# An antibody Fv against SecA: reading the interface

The target sequence, taken from the Bacillaceae preprotein translocase subunit SecA, was: MFAVHFFEKKNLLLSQLLNRVPTEGEDLKIKGRKAKVTSVTNVDEKIVHVQVVVETVTKSKFVVDNAKKKKK

The starting heavy and light variable domains were: VH: EVQLVESGGGLVQPGGSLRLSCAASGYDIEVFAMNWVRQAPGKGLEWMGWINTYTGDTIYADSVKGRFTFSLDTSKSTAYLQMNSLRAEDTAVYYCARNDLYLNLAYWGQGTLVTVSS VL: DIQMTQSPSSLSASVGDRVTITCKASQNVSSYLAWYQQKPGKAPKALIYSASRLQSGVPYRFSGSGSGTDFTLTISSLQPEDFATYYCQQYYDVPLTFGQGTKVEIK

Co-folded model of the target and the binder:
């Protein structure tokens, strides 16, 4: 069991307990958005910091209704 | 700024059910896991389990597994504890508590009393 | 499960005393140990995390030490507001477990 903190730059997105640590280059979903792991830093034996880049879904290009925020 | 407020405690008969609420404010409830901890009158603290507030995954302590269920309504920023088949030994103050980045239980609610009595 | 054992179960002390409370884990918990203070009718308050780090807002008279299986909470000069029950807690592995508590009473 690991404490995994997911950051976009300096912004904490999630801090949850997981059975495994994500690996660099891995594709994830965080709060309904696609993200890619850019780095993994072991702070200690149980605490891991994971940097991600969150892929932007541009809703204005496709006139997507924001009322569907239930997946966010 | 972070606040946790439990509610829903009261008097209930053995075999009964009760649902407790933990309303979270000052942060996004999906970011940090939520823990439930109870304390019987005059006794120590007992960790009951946690819920991953993003995935909904749960871990229960053996003493409550099968009888208690954790759940969430993230639109209301609220965690729930459903207690079924209540016993006298479940009489306690029930706390919700949130992890910090260092995994200790940094934030606690004020607690809500559940009394299971004939 | 990792059992946490505190010593003593209770103690009497005077204002100004140096108070030491110990906590022993049944297995190695590294430095994943916290201390909490609880006053009657109140929720626990976080004091120490990572065995030795002070929670924000906690007076410097509180300190923690140890790693592995043996841990100590020290109050360097006991104040009237420090009369409370103190709990250690390991968060190395589930289930998370607390010590049985140490009640610090006025002498």
């Amino acid at each position: 069991m690991f404490a995994v903190h997911f950051f976009e730059k300096k912004n904490l997105l999630l801090s949850q307990l997981l059975n495994r640590v994500p690996t660099e280059g891995e594709d994830l979903k965080i709060k309904g958005r696609k993200a890619k792991v850019t780095s993994v830093t072991n702070v200690d034996e149980k605490i891991v910091h994971v940097q991600v880049v969150v892929e932007t879904v541009t809703k204005s290009k496709f006139v997507v209704d924001n009322a569907k925020k239930k997946k966010k | 700024e972070v606040q946790l407020v439990e509610s829903g405690g009261g008097l209930v008969q053995p075999g009964g059910s009760l649902r407790l609420s933990c309303a979270a404010s000052g942060y996004d409830i999906e970011v940090f896991a939520m823990n439930w901890v109870r304390q019987a009158p005059g006794k120590g603290l007992e960790w009951m389990g946690w819920i991953n507030t993003y995935t909904g995954d749960t871990i229960y302590a053996d003493s409550v597994k099968g009888r208690f269920t954790f759940s969430l309504d993230t639109s209301k920023s609220t965690a729930y504890l459903q207690m079924n088949s209540l016993r006298a030994e479940d009489t306690a103050v029930y706390y919700c508590a949130r992890n910090d980045l260092y995994l200790n239980l940094a934030y606690w609610g004020q607690g809500t009393l559940v009394t299971v009595s004939s | 499960d990792i059992q946490m054992t505190q010593s003593p179960s209770s103690l009497s002390a005077s204002v100004g005393d140096r108070v030491t409370i110990t906590c022993k884990a049944s297995q190695n918990v590294s430095s994943y140990l916290a201390w909490y203070q609880q006053k009657p009718g109140k929720a626990p308050k976080a004091l120490i995390y990572s065995a030795s780090r002070l929670q924000s807002g906690v007076p410097y008279r509180f300190s923690g030490s140890g790693s592995g299986t043996d841990f100590t909470l020290t109050i360097s000069s006991l104040q009237p507001e420090d009369f409370a029950t103190y709990y250690c807690q390991q968060y190395y592995d589930v289930p998370l477990t607390f010590g049985q508590g140490t009640k610090v009473e006025i002498k």

Numbering runs sequentially along each chain, not by an antibody scheme. Every structure, and every gain, loss or tie described here, was computed rather than measured.

The site combined target strands with neighboring loops. The heavy chain covered target L12 through L17, reaching K31 on one side and A3 and H5 on the other. The light chain met target D44 through I47, using Y32 and Y92. Each mutant was built on the baseline, the best design up to that point, and compared with it.

## The heavy chain along target L12 to Q16

The first swap was heavy V31T, in CDR-H1, and predicted binding improved. Valine had packed against target L12 and L14 and made a backbone hydrogen bond with S15. Threonine preserved these contacts and traded a backbone bond to target Q16 for a hydrogen bond to K31. It has nearly valine's shape but carries a hydroxyl, which plausibly suited a spot between leucines and a lysine. This mutant became the baseline.

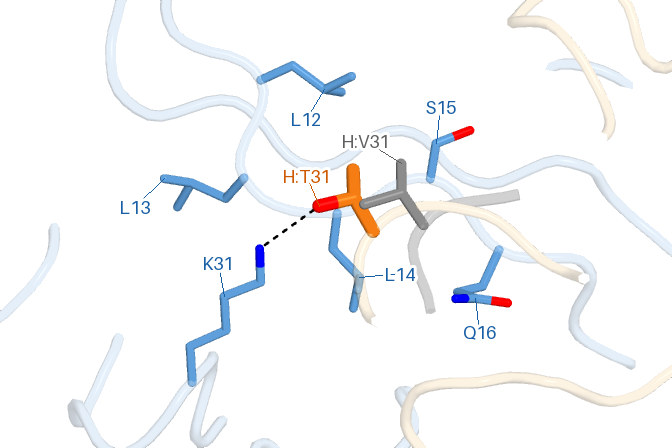
Heavy V31T is shown near target L12, L14, S15 and K31, with the old side chain gray, the new one orange and target residues blue. Dashes in these pictures mark polar contacts in a single prediction; a bond that most other predictions lack is treated as absent in the text.

The heavy T31A + L101Y mutant was a weaker predicted binder than the baseline. Alanine retained the backbone bond with target S15 but lost the leucine packing and the bond to K31. In CDR-H3, Y101 stayed on target H5 and exchanged L12 for packing and hydrogen bonding with H49. The new contacts evidently did not offset the losses, although neither swap could be blamed individually.

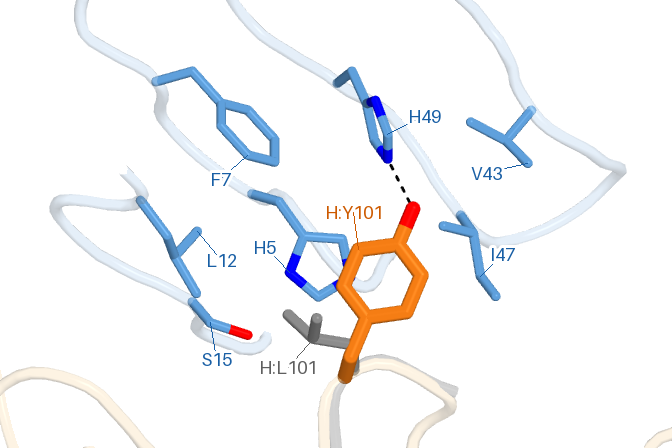
Heavy L101Y is shown with target H5, L12, H49 and their neighbors.

Heavy T31Q yielded a binder expected to grip the target less firmly. No reliable pose emerged, so glutamine's contacts were unknown. It can form hydrogen bonds, but its longer, flexible side chain may have been a poor substitute for compact threonine against the target leucines.

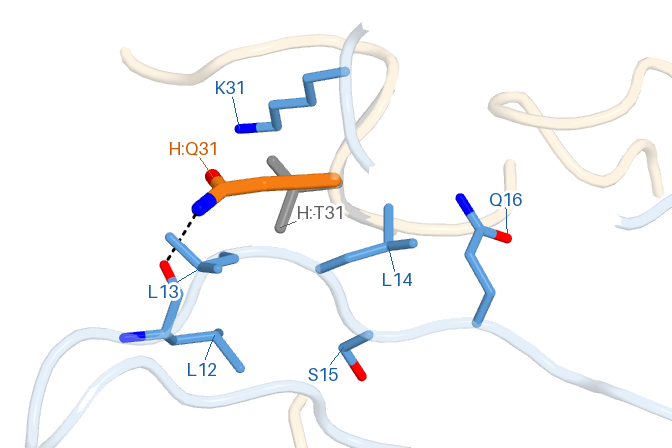
Heavy T31Q is shown beside target L12 through Q16 and K31.

Heavy T31S + Y54F appeared detrimental to predicted binding, and its placement on the target was uncertain. In the baseline, Y54 of CDR-H2 lay against target L14, Q16 and K31 and hydrogen-bonded to the K31 backbone. The swaps removed threonine's methyl and tyrosine's hydroxyl together, so either loss could have mattered.

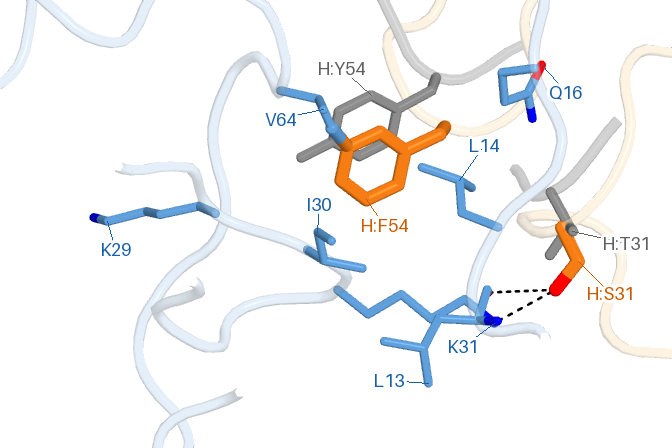
Heavy T31S + Y54F is shown with target residues including L14, Q16 and K31.

## The heavy loops around target H5, Q16 and L17

The binder was next changed by heavy D57N + L101I, and the predicted result was stronger binding. Position 57, in CDR-H2, lost a negative charge but had no lasting target contact before or after. I101 kept leucine's packing and backbone bond with target H5 while giving up L12.

Elsewhere, heavy N52 gained a hydrogen bond to the target L17 backbone, heavy L103 shifted from target L17 to I47, and heavy W50 left target M1. The loops may have settled into a better fit, but the credit could not be divided. Both swaps joined T31 in the baseline.

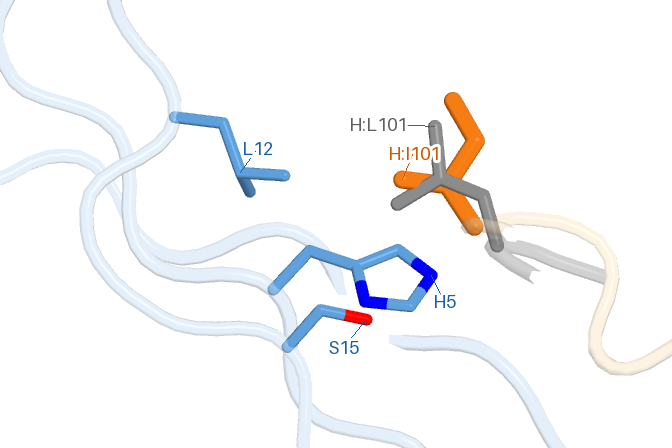
Heavy L101I is shown near target H5, L12 and S15.

The heavy E30Y mutant was a weaker binder in the predictions. Position 30 kept its backbone bond to target Q16, but heavy T31 and Y54 both lost their hold on target K31. Replacing an acid with a bulky neutral ring may have made the surroundings less welcoming to that lysine, even though E30 had no steady contact with it.

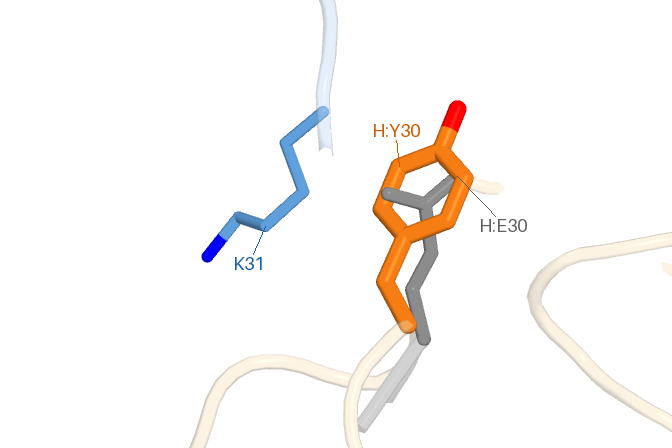
Heavy E30Y is shown with target K31.

Heavy A33R, also in CDR-H1, yielded a binder predicted to grip much more firmly. Alanine had offered only a backbone bond to target Q16, whereas arginine packed against L17. Heavy N52 switched from packing on target Q16 to hydrogen bonding with it, releasing the L17 backbone. Heavy E30 lost its bond to Q16, and light Y32 gained packing on target D44.

Arginine formed no salt bridge, so its long hydrocarbon stem may have been the useful part, covering a leucine that alanine could not reach. These contacts only partly explained so large a gain. R33 was carried into the baseline.

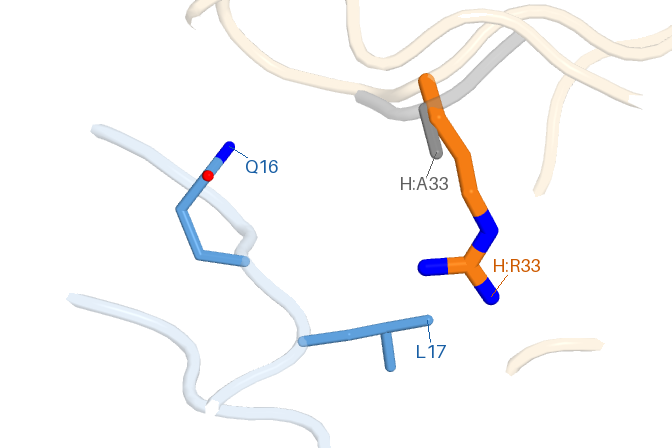
Heavy A33R is shown beside target Q16 and L17.

## The light chain and target D44 to K46

Heavy R33I + light Y32N appeared severely detrimental to predicted binding. The complex could not be modelled with confidence. Besides replacing the arginine on target L17, this mutant removed a CDR-L1 tyrosine that had lain across target D44, E45 and K46, hydrogen-bonding to D44 and the K46 backbone.

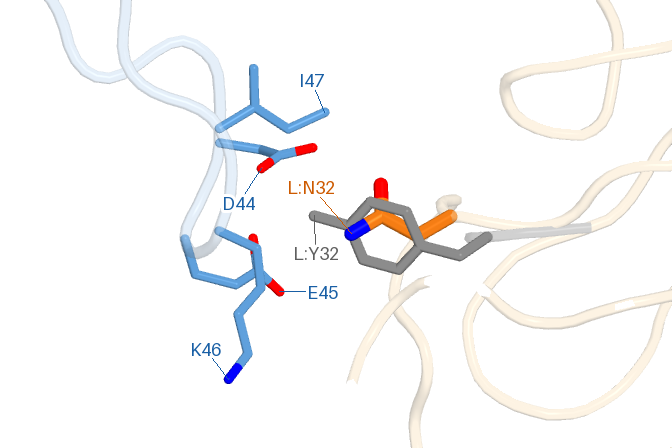
Light Y32N, one swap of the pair, is shown with target D44 through I47.

With light Y32N as the only change, predicted binding was again greatly impaired. Asparagine merely grazed target K46, and light Y92 lost its packing on that lysine too. A short amide apparently could not replace a ring that spanned the loop and presented a hydroxyl at its tip. This swap was enough for a large loss, leaving the effect of heavy R33I unresolved.

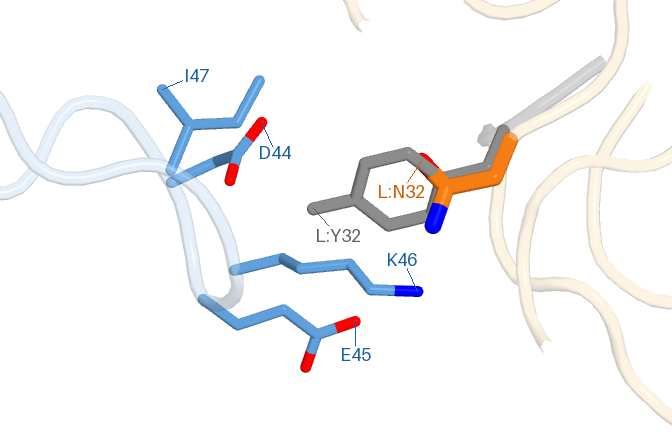
Light Y32N is shown against target D44, E45, K46 and I47.

## Heavy-chain packing on target H5 and L14

The heavy I101S mutant was a weaker predicted binder than the baseline. Serine still touched target H5, but the backbone hydrogen bond disappeared. A larger aliphatic side chain probably helped hold the loop in position for that bond, a reminder that backbone contacts can depend on side chains.

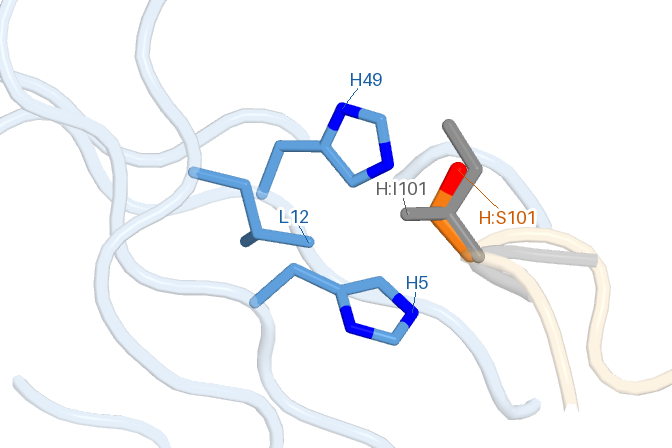
Heavy I101S is shown near target H5, L12 and H49.

Heavy T31F yielded a binder expected to grip far less firmly, and no dependable pose was found. Phenylalanine might seem a natural partner for target L12 and L14, but it lacks the hydroxyl and was probably too bulky where the two backbones met. Along with the glutamine result, this suggested limited room at position 31.

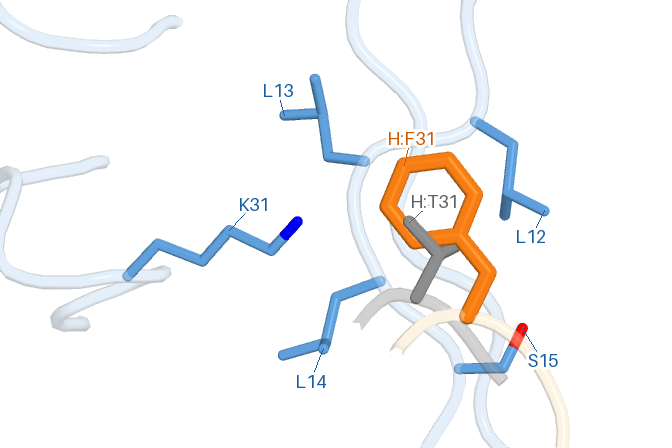
Heavy T31F is shown beside target L12 through S15 and K31.

Heavy Y54Q appeared highly detrimental to computed binding. Glutamine still packed on target L14 and formed a hydrogen bond to Q16, but it lost the packing on Q16 and all contact with K31. The new bond seemed a poor exchange for tyrosine's broad ring and its reach to the K31 backbone.

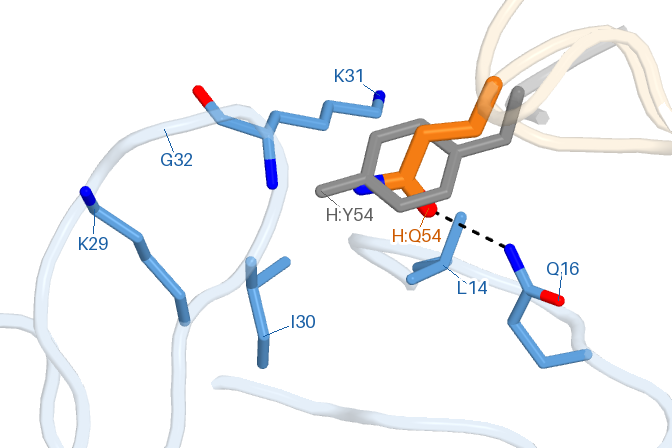
Heavy Y54Q is shown with target L14, Q16 and K29 through G32.

## Aromatic residues at the target loops

The binder was changed by light Y32Q + Y92W, and predicted binding weakened. Q32 only brushed target D44, K46 and I47, without tyrosine's hydrogen bonds. In CDR-L3, W92 kept the packing and backbone bond with target K46 and added packing on E45. The loss at position 32 was the likelier cause, given the asparagine result, though this mutant did not isolate it.

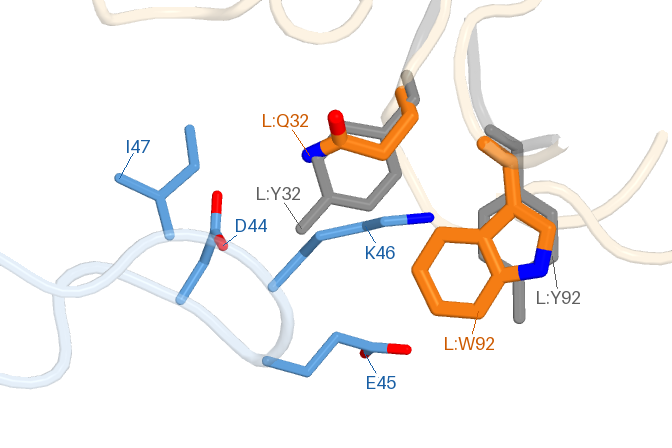
Light Y32Q + Y92W is shown against target D44 through I47.

The light S30T + Y92W mutant was predicted to bind about as well as the baseline, which stayed unchanged. Serine and threonine alike made only glancing contact with target E45, and W92 again packed on E45 and K46. Meanwhile, light Y32 gained target I47 but lost its E45 packing and its bond to the K46 backbone. Gains and losses may have cancelled. Tryptophan seemed tolerable at position 92, supporting the suspicion about Y32Q.

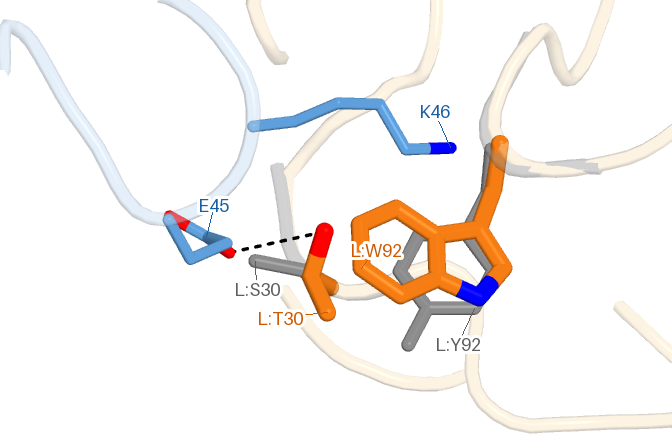
Light S30T + Y92W is shown near target E45 and K46.

Heavy Y54T yielded a binder modelled to grip less firmly. Like glutamine, threonine packed on target L14 and hydrogen-bonded to Q16 while losing K31. Its hydroxyl probably sat too close to the main chain to do tyrosine's job. The contacts did not explain why this loss was milder than with glutamine.

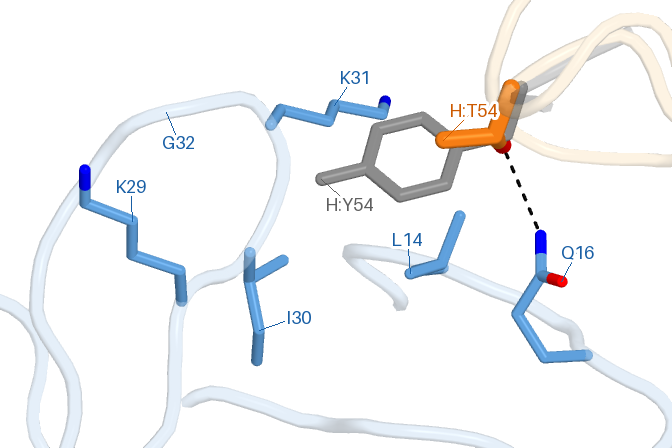
Heavy Y54T is shown with target L14, Q16 and K29 through G32.

## The interface as a whole

The best design carried heavy V31T + A33R + D57N + L101I and the original light chain. It had a confidently modelled interface and was predicted to bind far better than the starting antibody.

Its sequences were: VH: EVQLVESGGGLVQPGGSLRLSCAASGYDIETFRMNWVRQAPGKGLEWMGWINTYTGNTIYADSVKGRFTFSLDTSKSTAYLQMNSLRAEDTAVYYCARNDIYLNLAYWGQGTLVTVSS VL: DIQMTQSPSSLSASVGDRVTITCKASQNVSSYLAWYQQKPGKAPKALIYSASRLQSGVPYRFSGSGSGTDFTLTISSLQPEDFATYYCQQYYDVPLTFGQGTKVEIK

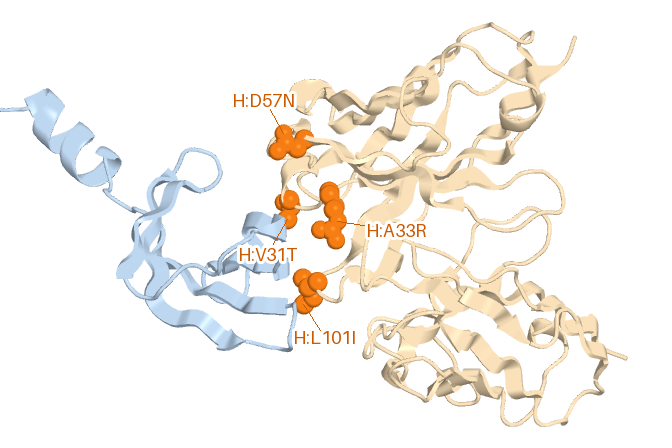
The final complex is shown with the target pale blue, the binder pale orange and the side chains changed from the start as orange spheres.

Along the target's L12 to L17 strand, the predictions favored a compact, branched threonine at heavy 31, able to touch the leucines and bond to target K31, and a long arginine at heavy 33 to cover target L17. At heavy 101 they favored a branched aliphatic residue against target H5, with isoleucine selected alongside heavy N57. Heavy D28's salt bridge to target K31 and the packing of heavy F32, W50 and L103 also featured in the final model, but these positions were never varied.

At the target loops, the predictions favored tyrosines that both packed and hydrogen-bonded: heavy Y54 at target K31, and light Y32 across target D44 to K46. Light 92 appeared to accept either tyrosine or tryptophan. The changes they disfavored were longer or bulkier side chains at heavy 31, tyrosine in place of heavy E30, serine at heavy 101, and smaller polar replacements for heavy Y54 or light Y32.